# Side-chain swaps in a helical minibinder

The starting design is a 67-residue minibinder that lays two helices against an Immunity protein 30 domain-containing protein from Leptolyngbyaceae.

Target: MSSDSLIDLLEANRLMRSTDEVACFEQTLEQLAQYPDAADLPRLHLIFDDACEHPEVMFSLVHFLESFDVQQQVEAFVQVMPKMVNRAAEWTAILHSRMMNDEIARSVFEERSRFVKIPTAISIK

Starting design: SREGLIMKLNFLKLLHEIIVATYEELVKMYEESGDGEEKEELKEEIEEVEQQIETAKRLIAQTEAQL

This is the structural model for those sequences.
Amino acid sequence: MSSDSLIDLLEANRLMRSTDEVACFEQTLEQLAQYPDAADLPRLHLIFDDACEHPEVMFSLVHFLESFDVQQQVEAFVQVMPKMVNRAAEWTAILHSRMMNDEIARSVFEERSRFVKIPTAISIK
Amino acid sequence: SREGLIMKLNFLKLLHEIIVATYEELVKMYEESGDGEEKEELKEEIEEVEQQIETAKRLIAQTEAQL
């Protein structure tokens, strides 16, 4: 199953309103973690939703993102954080706070947020 | 906490700044593009960014009200 199809499964199950949705979300993350692809990072950030009923399970997505190279993860975050705010303002603030508490991630964020250009954010559709 | 709200507020203000800069660049690209698919794509992106501006402004106001 392609990473695009796996990310579609994360999206479909992100609210976790049933044990089946929780199980699907967790199993899908496990499959993505077997073959991590940094090109997926922008789409993965967009999965967060403040309406998720099991934030403790959604936190596994935070850990998965943080397992990538810090520069790649922070660059993807900066690229998509304007879009994330529409449904995931609390998760966006959590990720930002965690980056500010990590000296390397903080440095990357501060550098990249000064140099963010619109064409990259636009092209992630 | 008050410290957490201040951090969130400062982040939202930074985010608003970035979104406004994105909007201004998109408008410039739109005005410079010729009629066609690129111009229509830019129009759609401008509309999305306008919604992001509105959301950020609302969240800033809500966060300020909690202080």

All structures and binding outcomes here are predictions, untested by experiment.

The binder's first helix does most of the touching. Its Phe11 sits among the target's Met81, Thr92, Ala93, His96 and Phe109, with Leu14, Leu15 and Ile19 packing nearby, while Lys8 forms a salt bridge to the target's Glu90. The second helix contributes Gln52, Thr55 and Leu59. Throughout, residues numbered up to 67 are the binder's, and higher numbers are the target's. Each step starts from the best design so far and is judged against it.

## Step 1: phenylalanine 11 to serine

Serine replaces the ring lying between Met81, His96 and their neighbors. Computed binding goes down sharply, and the binder has no reliable placement. A small hydroxyl group probably cannot fill that pocket.

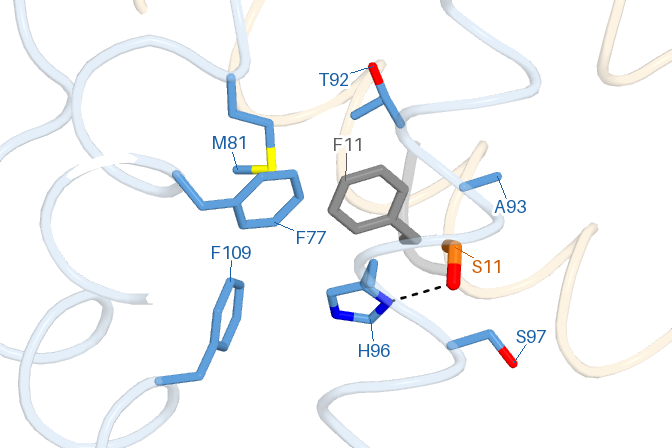
Phenylalanine 11 (gray) to serine (orange), with target residues including Met81, His96 and Phe109 in blue. Only one of the repeated predictions is pictured each time, with dashes for its possible hydrogen bonds; the text goes by what most predictions agree on, which may be fewer bonds.

## Step 2: phenylalanine 11 to asparagine, alanine 21 to asparagine

The same ring changes along with Ala21, which has no stable target contact. The pair is computed to be very unfavorable, again leaving the docking uncertain. Losing the ring is the likelier cause, though the swaps are not separated.

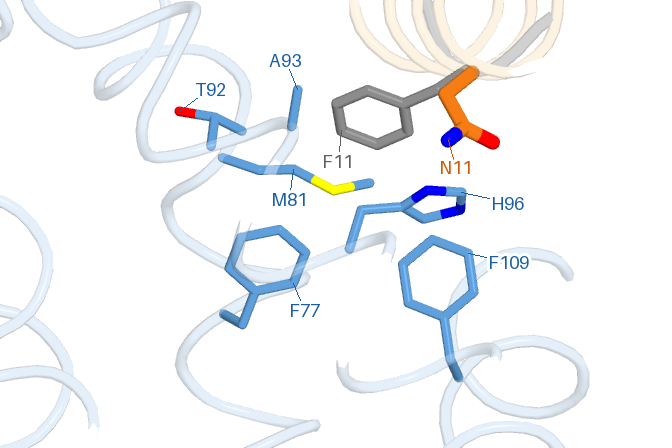
Phenylalanine 11 to asparagine, overlaid on the earlier pose beside the target's Met81, Thr92 and His96.

## Step 3: threonine 55 to asparagine

Thr55 rests against the target's Val85. With asparagine there, computed binding goes up substantially, and the swap is kept. Asn55 hydrogen-bonds to Asn86, presumably because its amide reaches farther than threonine's hydroxyl. The gain comes despite the loss of Lys8's salt bridge.

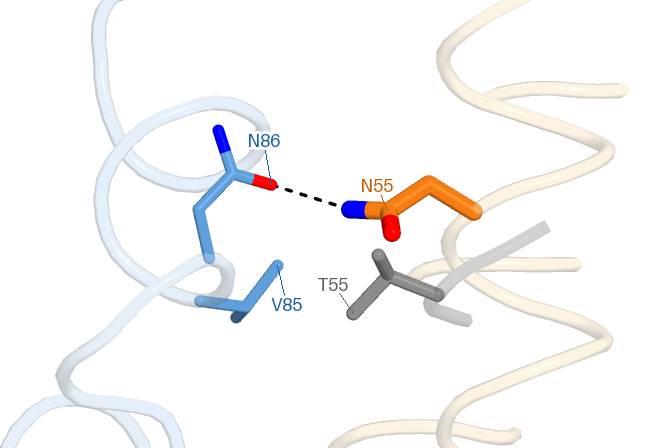
Threonine 55 to asparagine, with the target's Val85 and Asn86.

## Step 4: phenylalanine 11 to valine

Phe11 now touches Phe77, Met81, Thr92, Ala93 and His96. The valine variant is expected to be a weaker binder. It keeps the last three partners but misses Phe77 and Met81, suggesting that the pocket needs bulk as well as nonpolar character.

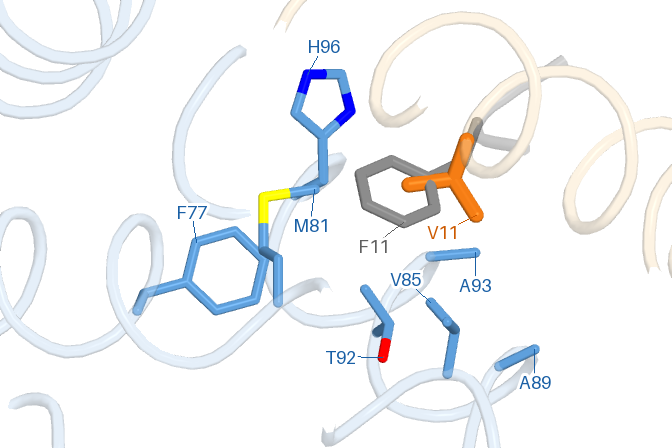
Phenylalanine 11 to valine, among the target's Phe77, Met81, Ala93 and His96.

## Step 5: leucine 15 to alanine

Leu15 spans the target's Met81, Pro82 and Val85. With alanine, computed binding goes down. The methyl group reaches only Met81, and a new salt bridge from Glu48 to Lys83 apparently cannot repay the lost packing.

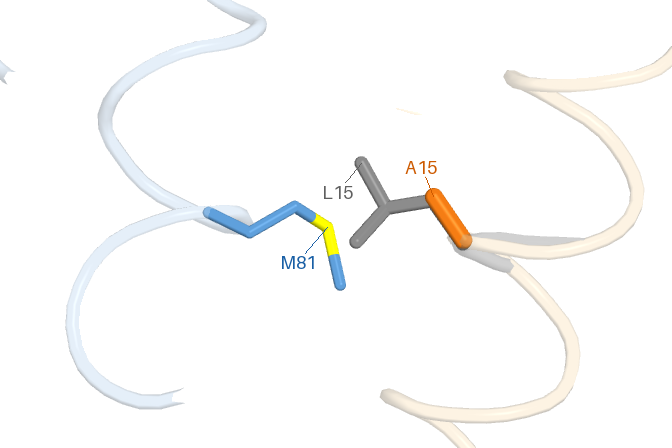
Leucine 15 to alanine beside the target's Met81, with the old binder overlaid on the new pose.

## Step 6: glutamine 52 to phenylalanine, alanine 61 to lysine

Gln52 leans on Pro82, while Ala61 has no regular partner on the target. The pair is computed to be favorable, and both join Asn55 in the best design so far. Phe52 covers Pro82, Lys83 and Ile118, and Thr22 gains a hydrogen bond to the backbone of Val116. Lys61 makes no lasting contact, so the ring's broad nonpolar face is the likelier contributor, although neither swap is tested alone.

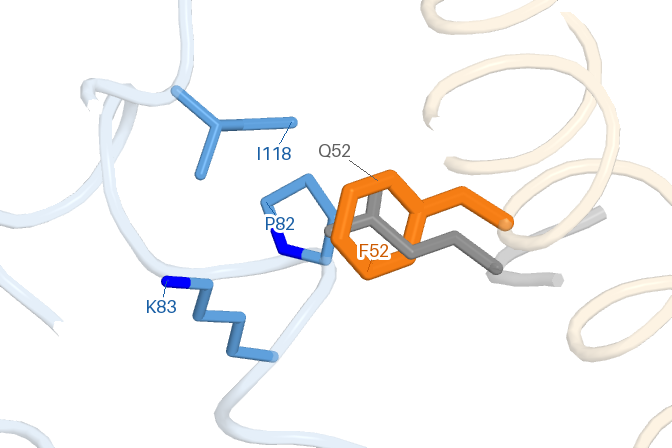
Glutamine 52 to phenylalanine, with the target's Pro82, Lys83 and Ile118.

## Step 7: methionine 7 to asparagine, leucine 26 to isoleucine

Met7 lies on Ala93 and Ile94, and Leu26 on Phe115. Computed binding is essentially unchanged, so neither swap is kept. Asn7 only grazes the target and Ile26 loses its hold, suggesting that these contacts at opposite ends of the interface contribute little.

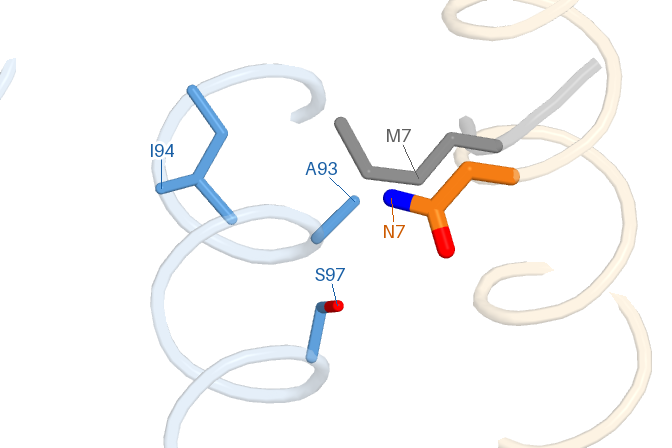
Methionine 7 to asparagine, near the target's Ala93, Ile94 and Ser97.

## Step 8: threonine 22 to glutamate

Thr22 touches Phe115 and hydrogen-bonds to the Val116 backbone. The glutamate variant is expected to bind about equally well, and threonine stays. Glu22 rests on Val116 without the hydrogen bond, and Glu25 and Leu26 leave Phe115. The grip on this target loop seems negotiable.

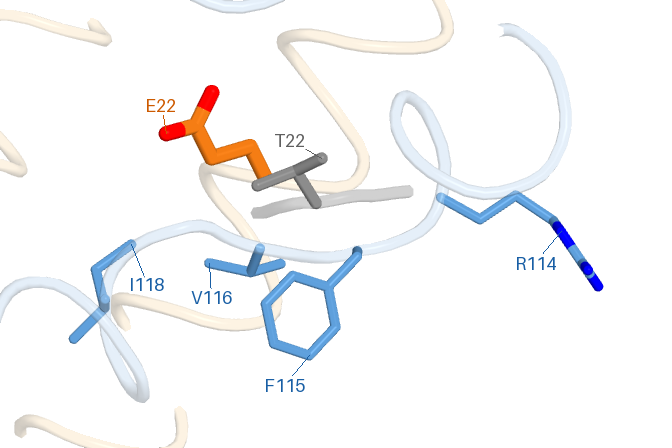
Threonine 22 to glutamate, beside the target's Arg114, Phe115, Val116 and Ile118.

## Step 9: leucine 26 to phenylalanine, leucine 59 to valine

Leu26 contacts Phe115, and Leu59 contacts Val85. With both swapped, computed binding goes down steeply. Phe26 moves onto Ile118, Val59 hardly reaches Val85, and Leu14 and Ile18 each lose a partner. Either the larger ring or the shorter valine could be disturbing the central packing.

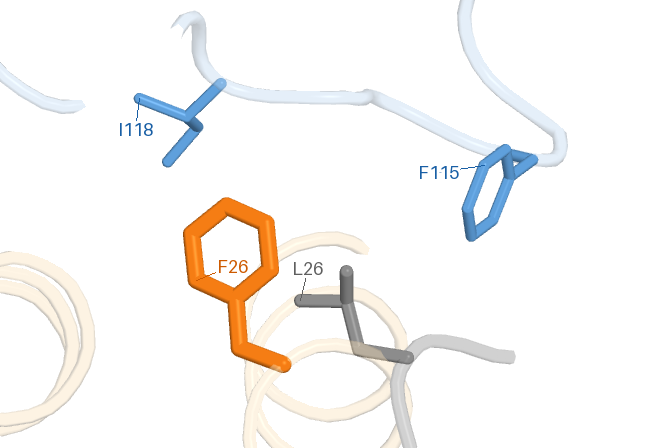
Leucine 26 to phenylalanine, with the target's Phe115 and Ile118.

## Step 10: isoleucine 18 to serine

Ile18 fits against Met81, Phe109 and Ser113. Serine here is computed to be strongly unfavorable. It hydrogen-bonds to the Ser113 backbone but gives up the nonpolar packing, and Leu14, Ile19 and Thr22 also lose contacts. The polar bond looks like poor compensation for a well-filled hydrophobic patch.

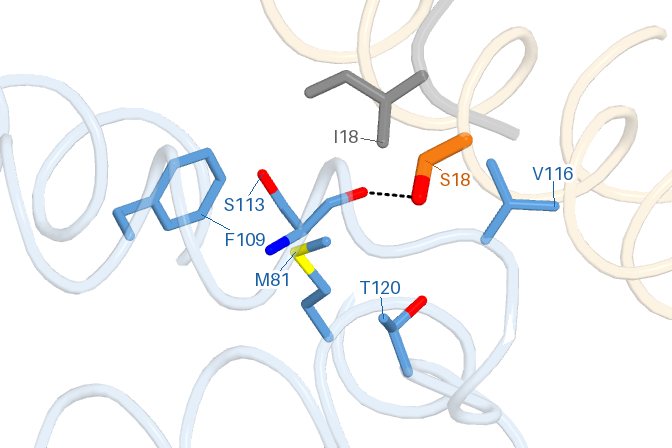
Isoleucine 18 to serine, facing the target's Met81, Phe109 and Ser113.

## Step 11: threonine 22 to arginine

Arginine replaces the threonine that holds Phe115 and Val116. Computed binding stays about level, and the swap is not retained. The binder shifts and Arg22 finds no consistent partner, further evidence that these loop contacts are dispensable.

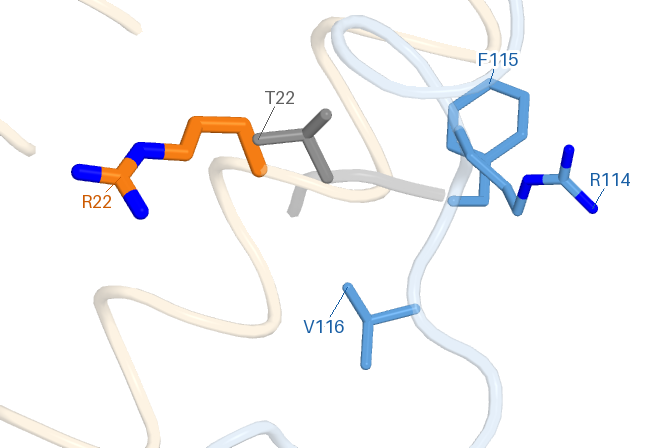
Threonine 22 to arginine, near the target's Arg114, Phe115 and Val116.

## Step 12: leucine 14 to tyrosine, isoleucine 18 to histidine

Leu14 touches His96 and Phe109, while Ile18 touches Met81, Phe109 and Ser113. This variant is expected to be a much weaker binder, and it cannot be placed with confidence. Rigid, partly polar rings may fit badly around Phe109, but their separate effects are unknown.

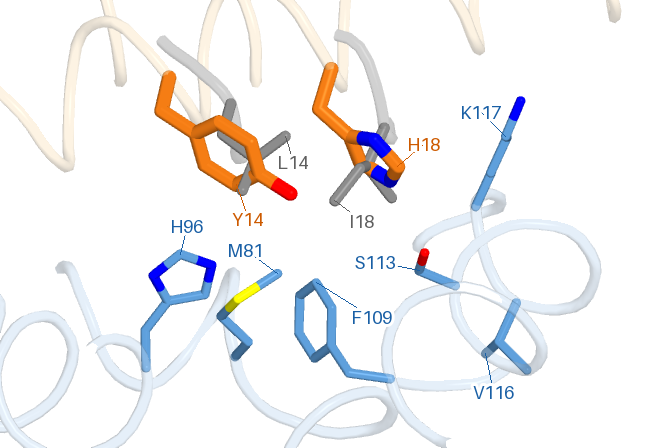
Leucine 14 to tyrosine and isoleucine 18 to histidine, with the target's Met81, His96, Phe109 and Ser113.

## Step 13: isoleucine 19 to serine, phenylalanine 52 to glutamine

Both outgoing residues press on Pro82, and Phe52 also meets Lys83 and Ile118. Computed binding goes down a long way. The binder shifts, Ser19 just brushes Pro82, and Gln52 keeps Pro82 and Lys83 but misses Ile118. Together the swaps probably strip too much nonpolar cover from around the proline.

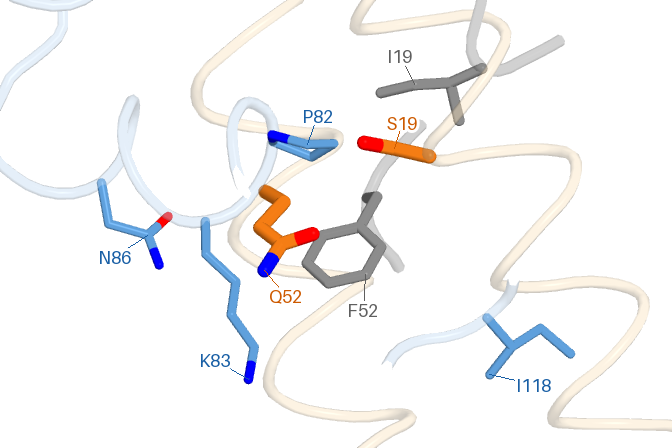
Isoleucine 19 to serine and phenylalanine 52 to glutamine, around the target's Pro82, Lys83 and Ile118.

## Step 14: isoleucine 18 to tyrosine, isoleucine 19 to valine

Ile18 lies against Met81, Phe109 and Ser113, with Ile19 on Pro82. The combination is computed to be highly unfavorable. Tyr18 keeps Met81 and Ser113 but misses Phe109, Val19 has no steady partner, and Leu14 loses both His96 and Phe109. Tyrosine may crowd its site while valine falls short, and either could be responsible.

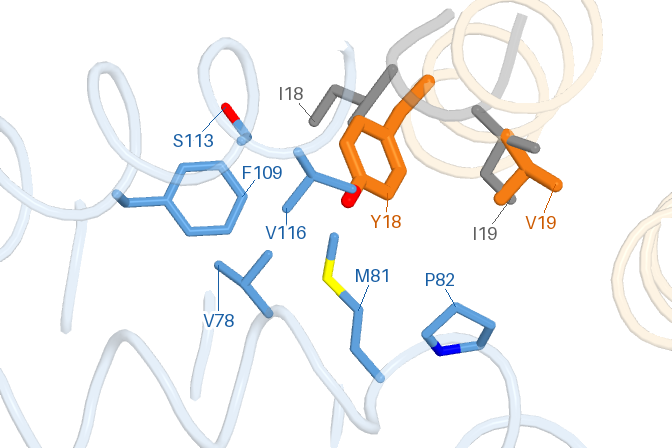
Isoleucine 18 to tyrosine and isoleucine 19 to valine, with the target's Met81, Pro82, Phe109 and Ser113.

## Step 15: isoleucine 19 to phenylalanine

Ile19, on Pro82, now changes alone, and computed binding goes down. The ring still touches the proline, but Leu14, Leu15 and Ile18 each lose a contact, as though the extra bulk props the helix away from the target.

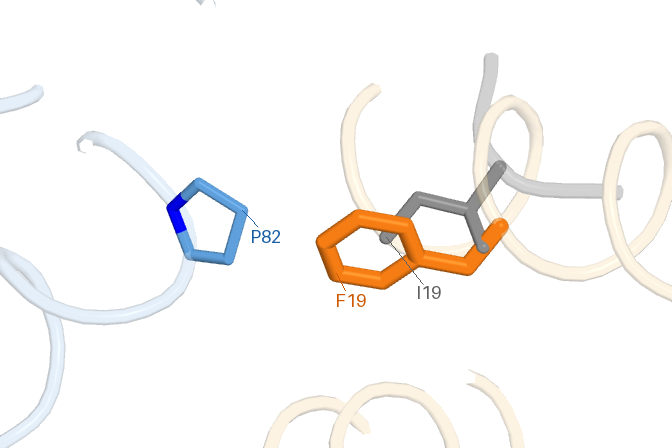
Isoleucine 19 to phenylalanine, beside the target's Pro82.

## Step 16: glutamate 45 to aspartate

Glu45 only skims the target's Lys117. Shortening it to aspartate is computed to be roughly neutral, so glutamate remains. Asp45 meets Pro119 and Thr22 gains Ile118, while Ile19 and Leu26 lose their contacts. These changes may simply cancel.

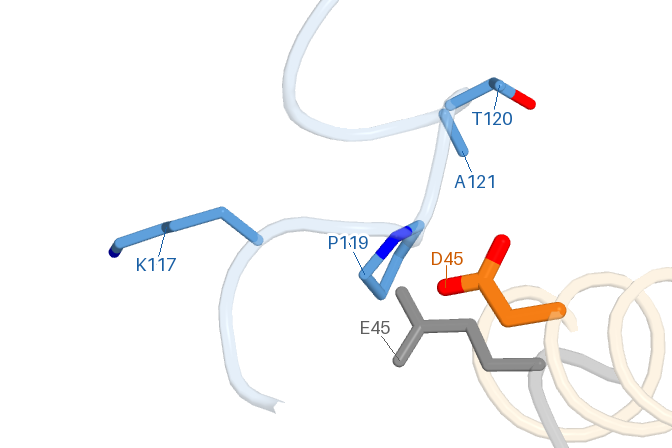
Glutamate 45 to aspartate, near the target's Lys117, Pro119 and Thr120.

## Step 17: leucine 15 to isoleucine

Leu15, across Met81, Pro82 and Val85, gives way to its isomer. The result is expected to be a far weaker binder. Ile15 touches only Met81, Phe11 loses Met81, and Leu12 loses Val85, although Lys8's salt bridge returns. Since the size is the same, shape is the likely cause: branching next to the backbone may both limit reach and disturb the neighbors.

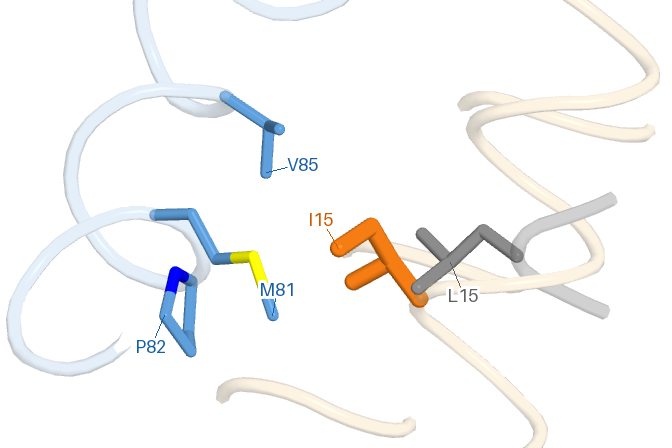
Leucine 15 to isoleucine, with the target's Met81, Pro82 and Val85.

## Step 18: leucine 15 to aspartate, glutamate 45 to proline

Leu15 covers that same nonpolar patch, and Glu45 sits at the rim near Lys117. Computed binding goes down drastically, with no dependable bound arrangement. Aspartate would bury a charge and proline could break the second helix, so either might explain it.

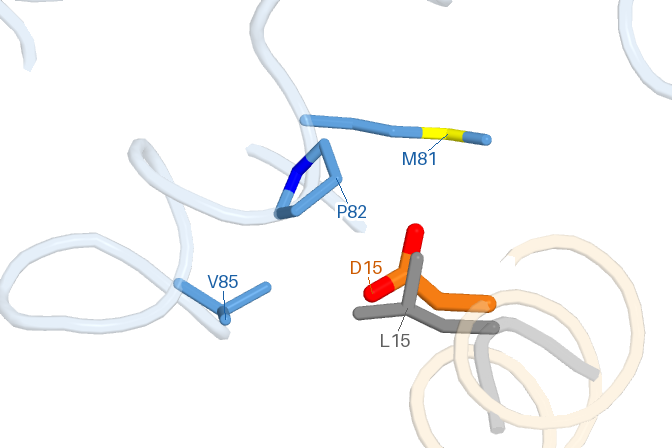
Leucine 15 to aspartate, overlaid on the earlier pose beside the target's Met81, Pro82 and Val85.

## The resulting design and what the target wants

The best design overall carries threonine 55 to asparagine, glutamine 52 to phenylalanine and alanine 61 to lysine. It is expected to be a much stronger binder than the starting design.

Final design: SREGLIMKLNFLKLLHEIIVATYEELVKMYEESGDGEEKEELKEEIEEVEQFIENAKRLIKQTEAQL

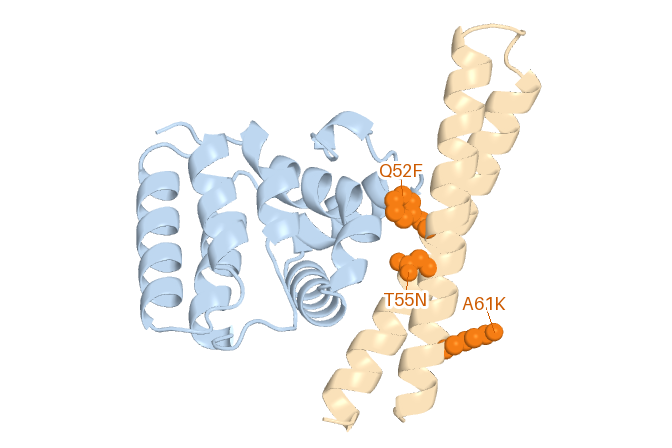
The final complex, with the target pale blue, the binder pale orange and the changed side chains as orange spheres.

The predictions favor a closely fitted nonpolar stripe on the binder's first helix. It has a large aromatic ring at 11, reaching the target's Phe77 and Met81, and a leucine at 15, spanning Met81, Pro82 and Val85. Medium aliphatic side chains at 14 and 18 meet Phe109, and isoleucine at 19 rests on Pro82. On the second helix, they favor asparagine at 55 to hydrogen-bond with Asn86 and probably a ring at 52 and leucine at 59. The evidence for 14, 52 and 59 comes only from paired swaps.

Binder positions 7, 22 and 45 tolerate the swaps tried, as 26 tolerates isoleucine, but without predicted gain. The changes to avoid lie mainly in the central stripe: shrinking its side chains, making them polar or charged, adding bulk at 19, or moving the branch point at 15. In these models, a new hydrogen bond or salt bridge does not make up for losing that packing.